User: How does an antibody grip a mostly helical surface where greasy side chains sit among glutamates and lysines? It has to cover the former without stranding the charges away from water. The target is nucleoside 2-deoxyribosyltransferase from Bacillota.

Target: MKVYIASKYIAHKKINNEIYQALKNNGIDAFLPETINNNATDKENMLLVSEKCFSEIEICDIILAVCPFGKSVSCEIGYAIALKKKYFPNKKIIALNIDFKEEAMLYPYIDISVNGISELISVLKSIV

Starting Fv: VH: EVQLVQSGAEVKKPGSSVKVSCKASGGKFIIYYFSWVRQAPGQGLEWMGVIKVFFGTTNYAQKFQGRVTITADESTSTAYMELSSLRSEDTAVYYCARSDNWVLAVSSWGQGTLVTVSS VL: NFMLTQPHSVSESPGKTVTISCTRSSGNIGVTGVQWYQQRPGSAPTTVIYESNKRPSGVPDRFSGSIDSSSNSASLTISGLKTEDEADYYCQSYNVLLKVVVFGGGTKLTVL

Here is the predicted structure of the unmutated complex.
Amino acid sequence: MKVYIASKYIAHKKINNEIYQALKNNGIDAFLPETINNNATDKENMLLVSEKCFSEIEICDIILAVCPFGKSVSCEIGYAIALKKKYFPNKKIIALNIDFKEEAMLYPYIDISVNGISELISVLKSIV
Amino acid sequence: EVQLVQSGAEVKKPGSSVKVSCKASGGKFIIYYFSWVRQAPGQGLEWMGVIKVFFGTTNYAQKFQGRVTITADESTSTAYMELSSLRSEDTAVYYCARSDNWVLAVSSWGQGTLVTVSS
Amino acid sequence: NFMLTQPHSVSESPGKTVTISCTRSSGNIGVTGVQWYQQRPGSAPTTVIYESNKRPSGVPDRFSGSIDSSSNSASLTISGLKTEDEADYYCQSYNVLLKVVVFGGGTKLTVL
């Protein structure tokens, strides 16, 4: 089982690291999208980040949307929805601390909602 | 284990076209990249182009732009390379190469297909 | 587009260590890393290093790869040379902006 952590990488830096460590401590493979190179100010670095993230979304079993989120995470979830609809029906989208329920393009496609890291780990362990 | 099995050797006349196939066994054909790489006798490896199967998008080396067409057929898990307006310098072994990632690190190579262009 | 430059040939005795260099002409070699392929005479290439320093399953640990940012180069190191290591070796990288693959010219390794 591999988890893609879809989260604001700056605004959620602390919780992202807590999630990543909790997943690792429980033997769950995870990808945390962060700047691979601290020099992310040019077009080359933007392409490196985006291409890596899309590739990891393609191969993951679980997309974890860390709420609240903005434009980039919305794109990542949208890509995951398309992949799930067309090629990988078993791909799951999990929302952590969901803060919306009237977003037609997002809310119907959330498979599981959890609050806090303890519940997240419990739910992931129940998925075989 | 993933296997890439290519079509057999071909002899072609100058000005004609060749289409080489590469059948992939196993897995998730849709998520892979398939490159075509050729090698003229006594020469090094020369990248021709790539297809990302999911999008059907291609990128070609400038040298081959306008002469090469790379396609993929999801239903048969087969990638194709067609090279037109053949010349004697197109005589080479043509390899298909599968990549699992976007930086096109090759994970599996086909056995090669010899294409001979003679007058 | 950048070029990858390799020595034309290298040689070394069985049991010794050889290093094959791969120098990128422009841009940072560490951006996308480097792959290394082995090709024995009459055979298709095989991957011996990917992502600069990782070995595929089945490749002996005497094969290793590294990057040197200061010289903008990659190295393939083969320790404990065996006669079966005699082959052509190609480095390969990727141009992110142009979305194209670049191969080095290849290095013929002779084990004497």

Reply: Every structure and outcome here comes from computer prediction, with no laboratory measurement behind it. Numbering runs sequentially along each chain. Initially, CDR-H1 and CDR-H2 cover target Y79, L83, Y87 and F88, and VH K52 forms a salt bridge with target E58. CDR-H3 and VL meet the helical stretch from target K43 to K52. Each mutant is compared with the reference, the best design so far.

User: What does VL L97G do?

Reply: This CDR-L3 leucine rests against target K43 and E44. The predicted effect is negative, and no reliable pose emerges. Glycine probably gives up contact with the carbon stems of those charged residues and may loosen the loop.

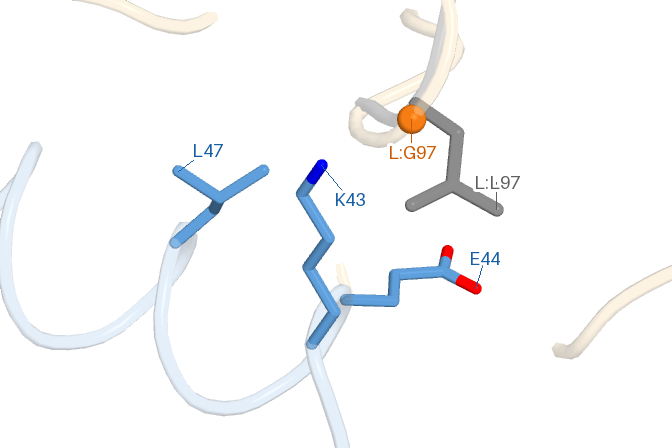
VL L97G near target K43, E44 and L47, with the old side chain gray, the new orange and target residues blue. These views use one predicted model apiece and draw its polar contacts as dashes; some don't hold up in repeat predictions, and the text doesn't count them.

User: What about VH I31F with VH F54L?

Reply: VH I31, in CDR-H1, only grazes target E58, I59 and F88, while VH F54, in CDR-H2, lies against target L83 and Y87. The predicted effect is strongly positive, and this mutant becomes the reference. VH F31 settles on target I59 and F88, and VH L54 on target E58, Y87 and F88. VH F55 shifts from target Y79 to L83 and Y87, and VL R24 gains a salt bridge to target E44. The loops seem to share the hydrophobic patch better, though neither mutation can take sole credit.

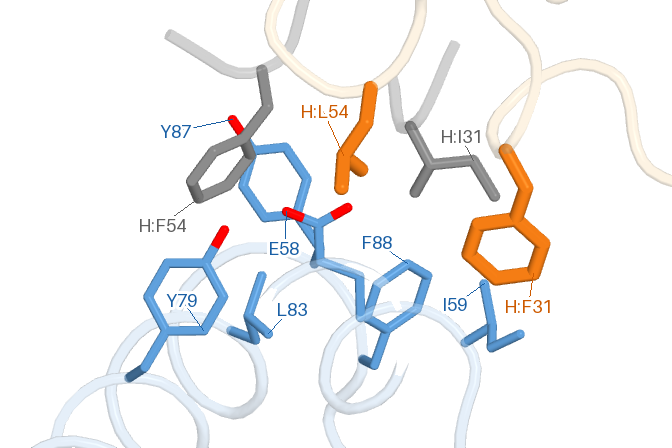
VH I31F and F54L with target E58, I59, L83, Y87 and F88.

User: And VH L54F with VL L97F?

Reply: VH L54 touches target E58, Y87 and F88, and VL L97 touches target K43 and E44. Here the predicted effect is strongly negative, with no dependable placement of the antibody. Either rigid ring could crowd a space that suits leucine.

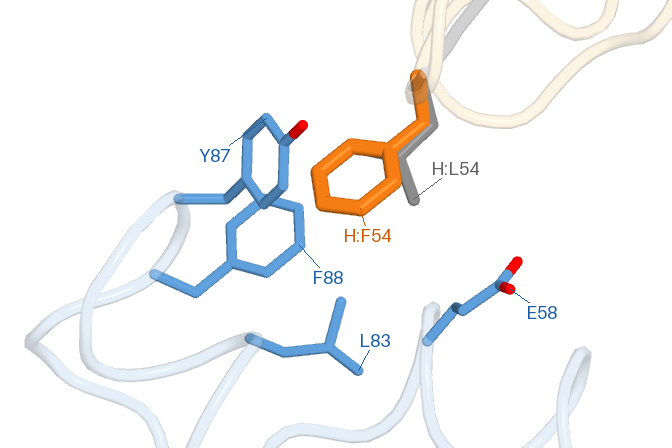
VH L54F laid onto the reference pose, near target E58, L83, Y87 and F88.

User: How does VH F31I fare with VH S107E?

Reply: VH F31 covers target I59 and F88, while VH S107, in CDR-H3, has no lasting contact. The pair has a negative predicted effect. VH I31 keeps only target I59, VH E107 stays unengaged, and VH F55 loses target L83. Removing the ring is a plausible cause, but the added charge could matter too.

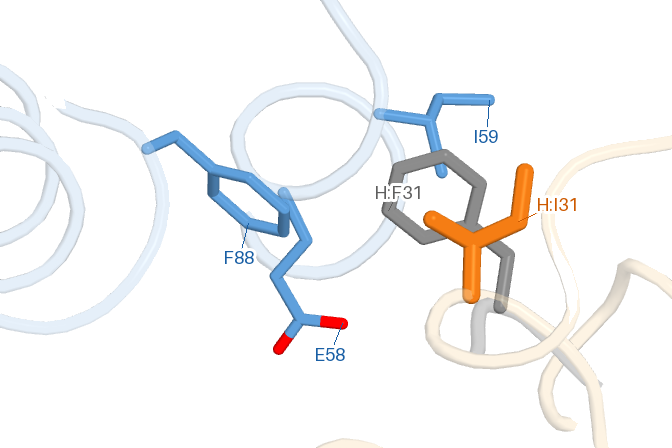
VH F31I beside target E58, I59 and F88.

User: What happens with VL V31A?

Reply: This CDR-L1 valine leans on target E44. The predicted effect is neutral, so the reference stands. Alanine only brushes target E44 and L48, but VL T32 picks up target L48 and VH W102 picks up target K52, which may compensate.

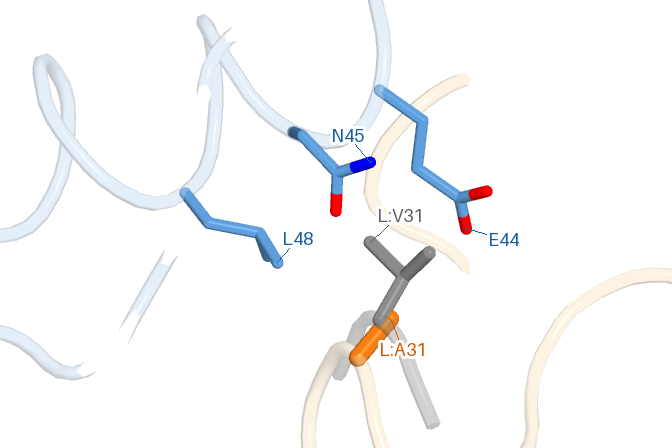
VL V31A beside target E44, N45 and L48.

User: Suppose VH F31I comes with VL L97F?

Reply: The VH ring sits on target I59 and F88, the VL leucine on target K43 and E44. The predicted effect is negative. VH I31 retains both partners, while VL F97 meets target E44 and L47. VL V96 loses target L47, and VH F55 loses target L83. The new ring may displace its neighbor, and isoleucine may cover the same partners less fully.

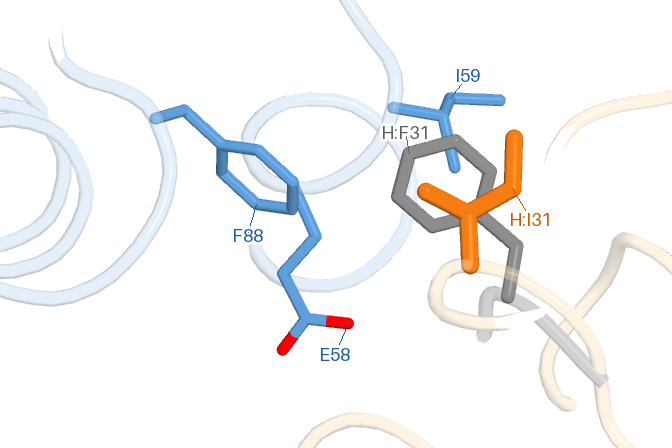
VH F31I with target E58, I59 and F88.

User: What about VH L54K with VH F55Y?

Reply: Both CDR-H2 residues contact target E58 and Y87, with the leucine also reaching target F88 and the phenylalanine target L83. A strongly negative effect is predicted, and the binding pose is uncertain. Burying a charge and a hydroxyl in this largely nonpolar patch is probably costly, even with a glutamate nearby.

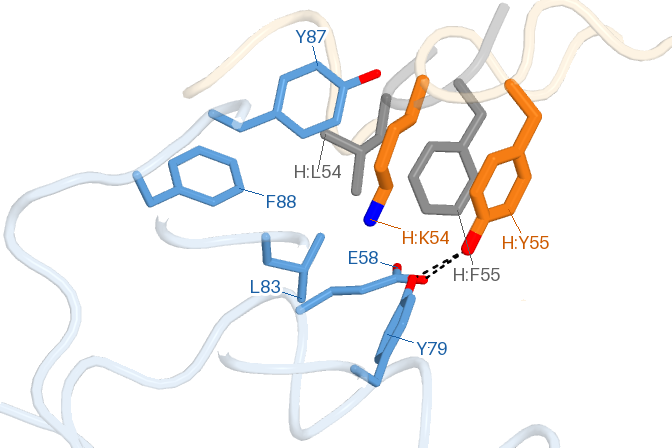
VH L54K and F55Y among target E58, Y79, L83, Y87 and F88.

User: And VH F31V alone?

Reply: Phenylalanine spans target I59 and F88. Replacing it has a negative predicted effect. Valine touches only target F88, and VH F55 again loses target L83, although VH I30 gains target F88. This single mutation shows that the position matters, probably because valine is too short to bridge both partners.

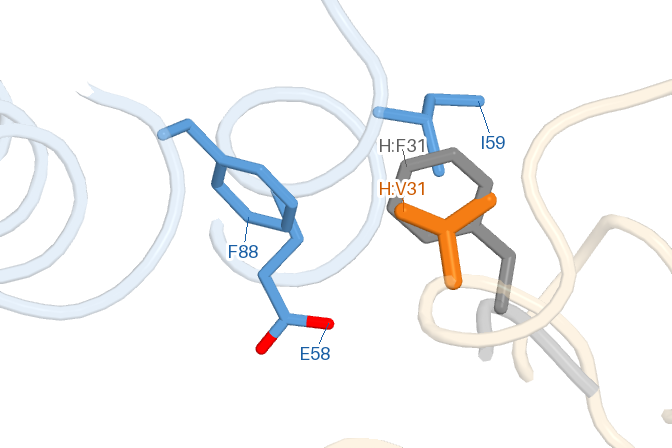
VH F31V near target E58, I59 and F88.

User: What does VH F31I do alongside VL V96W?

Reply: VH F31 contacts target I59 and F88, and VL V96, in CDR-L3, contacts target L47. The predicted effect is strongly negative. Isoleucine keeps both contacts, and tryptophan spreads over target E44, L47 and L48. However, VL R24 loses its salt bridge, VL L97 loses target K43, and VH F55 loses target L83. Since the earlier VH F31I mutants suffer less, the bulky indole may add harm by disturbing its neighbors.

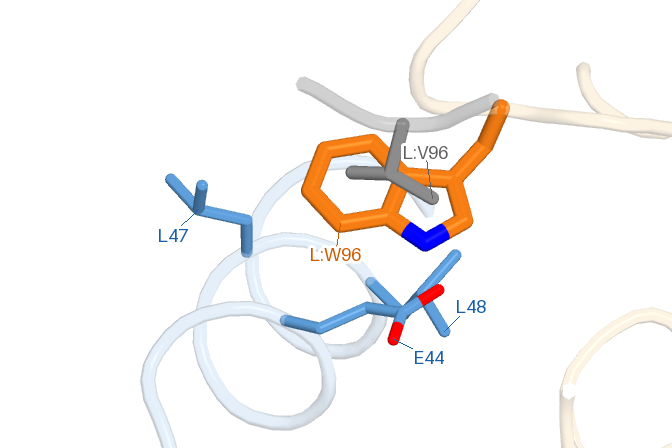
VL V96W beside target E44, L47 and L48.

User: How about VH L54R with VL V96K?

Reply: The leucine lies against target E58, Y87 and F88, the valine against target L47. Together the mutations have a strongly negative predicted effect, leaving no trustworthy pose. Both put charge on hydrophobic contacts, and nearby glutamates presumably cannot repay the cost of shedding water.

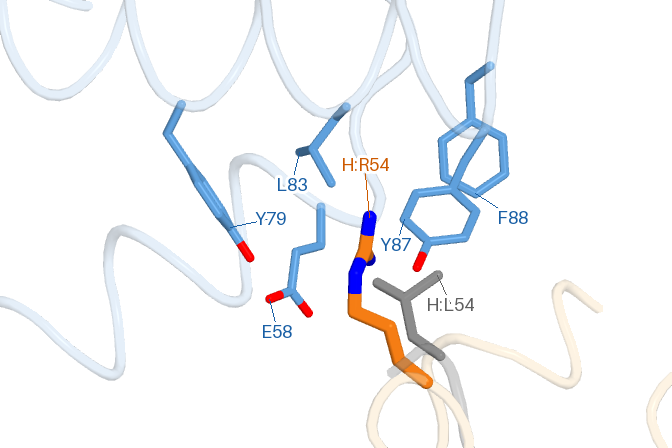
VH L54R among target E58, Y79, L83, Y87 and F88.

User: What follows from VH F31E?

Reply: The ring being replaced rests on target I59 and F88. The effect is predicted to be negative. Glutamate still reaches target I59 but loses F88. Like valine, it probably offers too little nonpolar surface, and it may also be repelled by target E58.

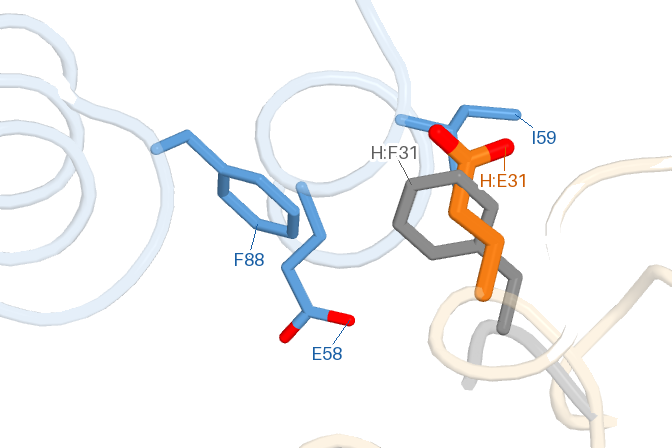
VH F31E beside target E58, I59 and F88.

User: And VH F31L with VH L54I?

Reply: VH F31 touches target I59 and F88, and VH L54 touches target E58, Y87 and F88. The predicted effect is negative. VH L31 keeps both partners. VH I54 keeps the two aromatics and adds a backbone hydrogen bond to target Y87, but loses target E58. Shape seems to matter beyond hydrophobicity, though the two contributions cannot be separated.

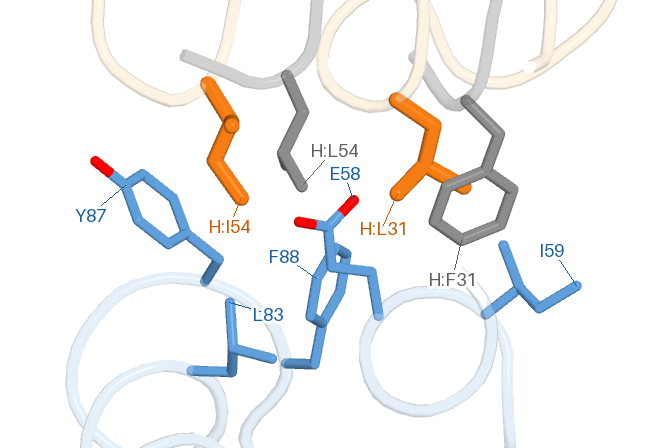
VH F31L and L54I with target E58, I59, L83, Y87 and F88.

User: What about VH F31D with VH F55Y?

Reply: The first ring covers target I59 and F88, the second target E58, L83 and Y87. This mutant's predicted effect is strongly negative, and its placement is unresolved. Added polarity at the hydrophobic patch is a likely cause. Both mutants containing VH F55Y fare badly, but neither isolates it.

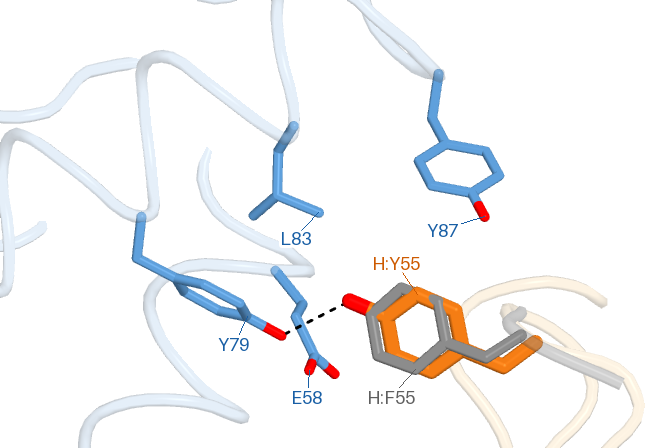
VH F55Y near target E58, Y79, L83 and Y87.

User: What does VH W102T do?

Reply: This CDR-H3 tryptophan lies across target L47, L48 and E51. The predicted effect is positive, making this mutant the reference. Threonine touches only target E51, so the contacts alone do not explain the gain. A smaller, polar residue may sit more easily beside the glutamate or leave neighboring loops room to settle.

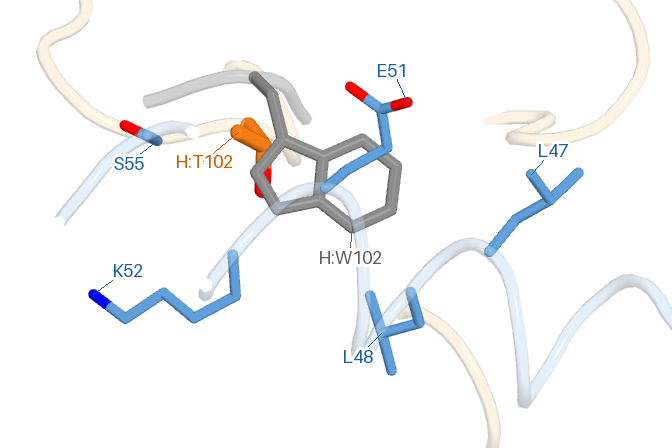
VH W102T with target L47, L48, E51, K52 and S55.

User: And VH Y32A with VL V31M?

Reply: VH Y32, in CDR-H1, makes no persistent contact, while VL V31 now touches target E44 and N45. A positive effect is predicted, and both mutations enter the reference. VH A32 remains off the target, and VL M31 touches target N45. The contacts offer no clear reason, and either mutation could be responsible.

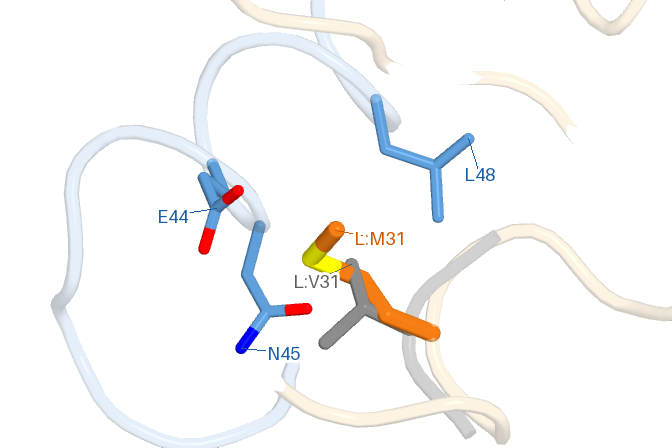
VL V31M beside target E44, N45 and L48.

User: Which design ranks highest overall?

Reply: The current reference, which is predicted to be far better than the start. It carries VH I31F, Y32A, F54L and W102T, plus VL V31M.

Its sequence: VH: EVQLVQSGAEVKKPGSSVKVSCKASGGKFIFAYFSWVRQAPGQGLEWMGVIKVLFGTTNYAQKFQGRVTITADESTSTAYMELSSLRSEDTAVYYCARSDNTVLAVSSWGQGTLVTVSS VL: NFMLTQPHSVSESPGKTVTISCTRSSGNIGMTGVQWYQQRPGSAPTTVIYESNKRPSGVPDRFSGSIDSSSNSASLTISGLKTEDEADYYCQSYNVLLKVVVFGGGTKLTVL

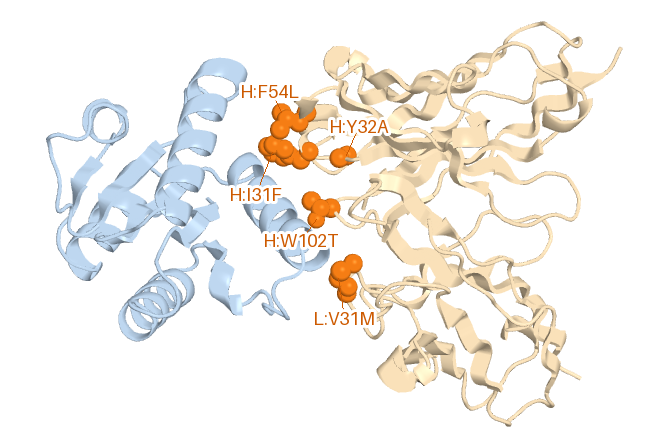
The final complex, with the target pale blue, the binder pale orange and side chains that differ from the start as orange spheres.

User: What does this target want from a binder?

Reply: The predictions favor closely fitted nonpolar side chains over target I59, L83, Y87 and F88: phenylalanine at VH 31, leucine at VH 54 and phenylalanine at VH 55. The evidence is most direct at VH 31, since the other two change only in double mutants. Beside them, VH K52 pairs with target E58, though no mutant tests it.

Along target K43 to L48, they favor moderate aliphatic residues, valine at VL 96 and leucine at VL 97, with VL M31 and T32 adding contacts. Facing target E51, threonine is preferred to tryptophan at VH 102.

They disfavor smaller or acidic residues at VH 31 and glycine at VL 97. Judging from double mutants, charge at VH 54 or VL 96, tyrosine at VH 55, and large rings at VH 54, VL 96 or VL 97 are also best avoided.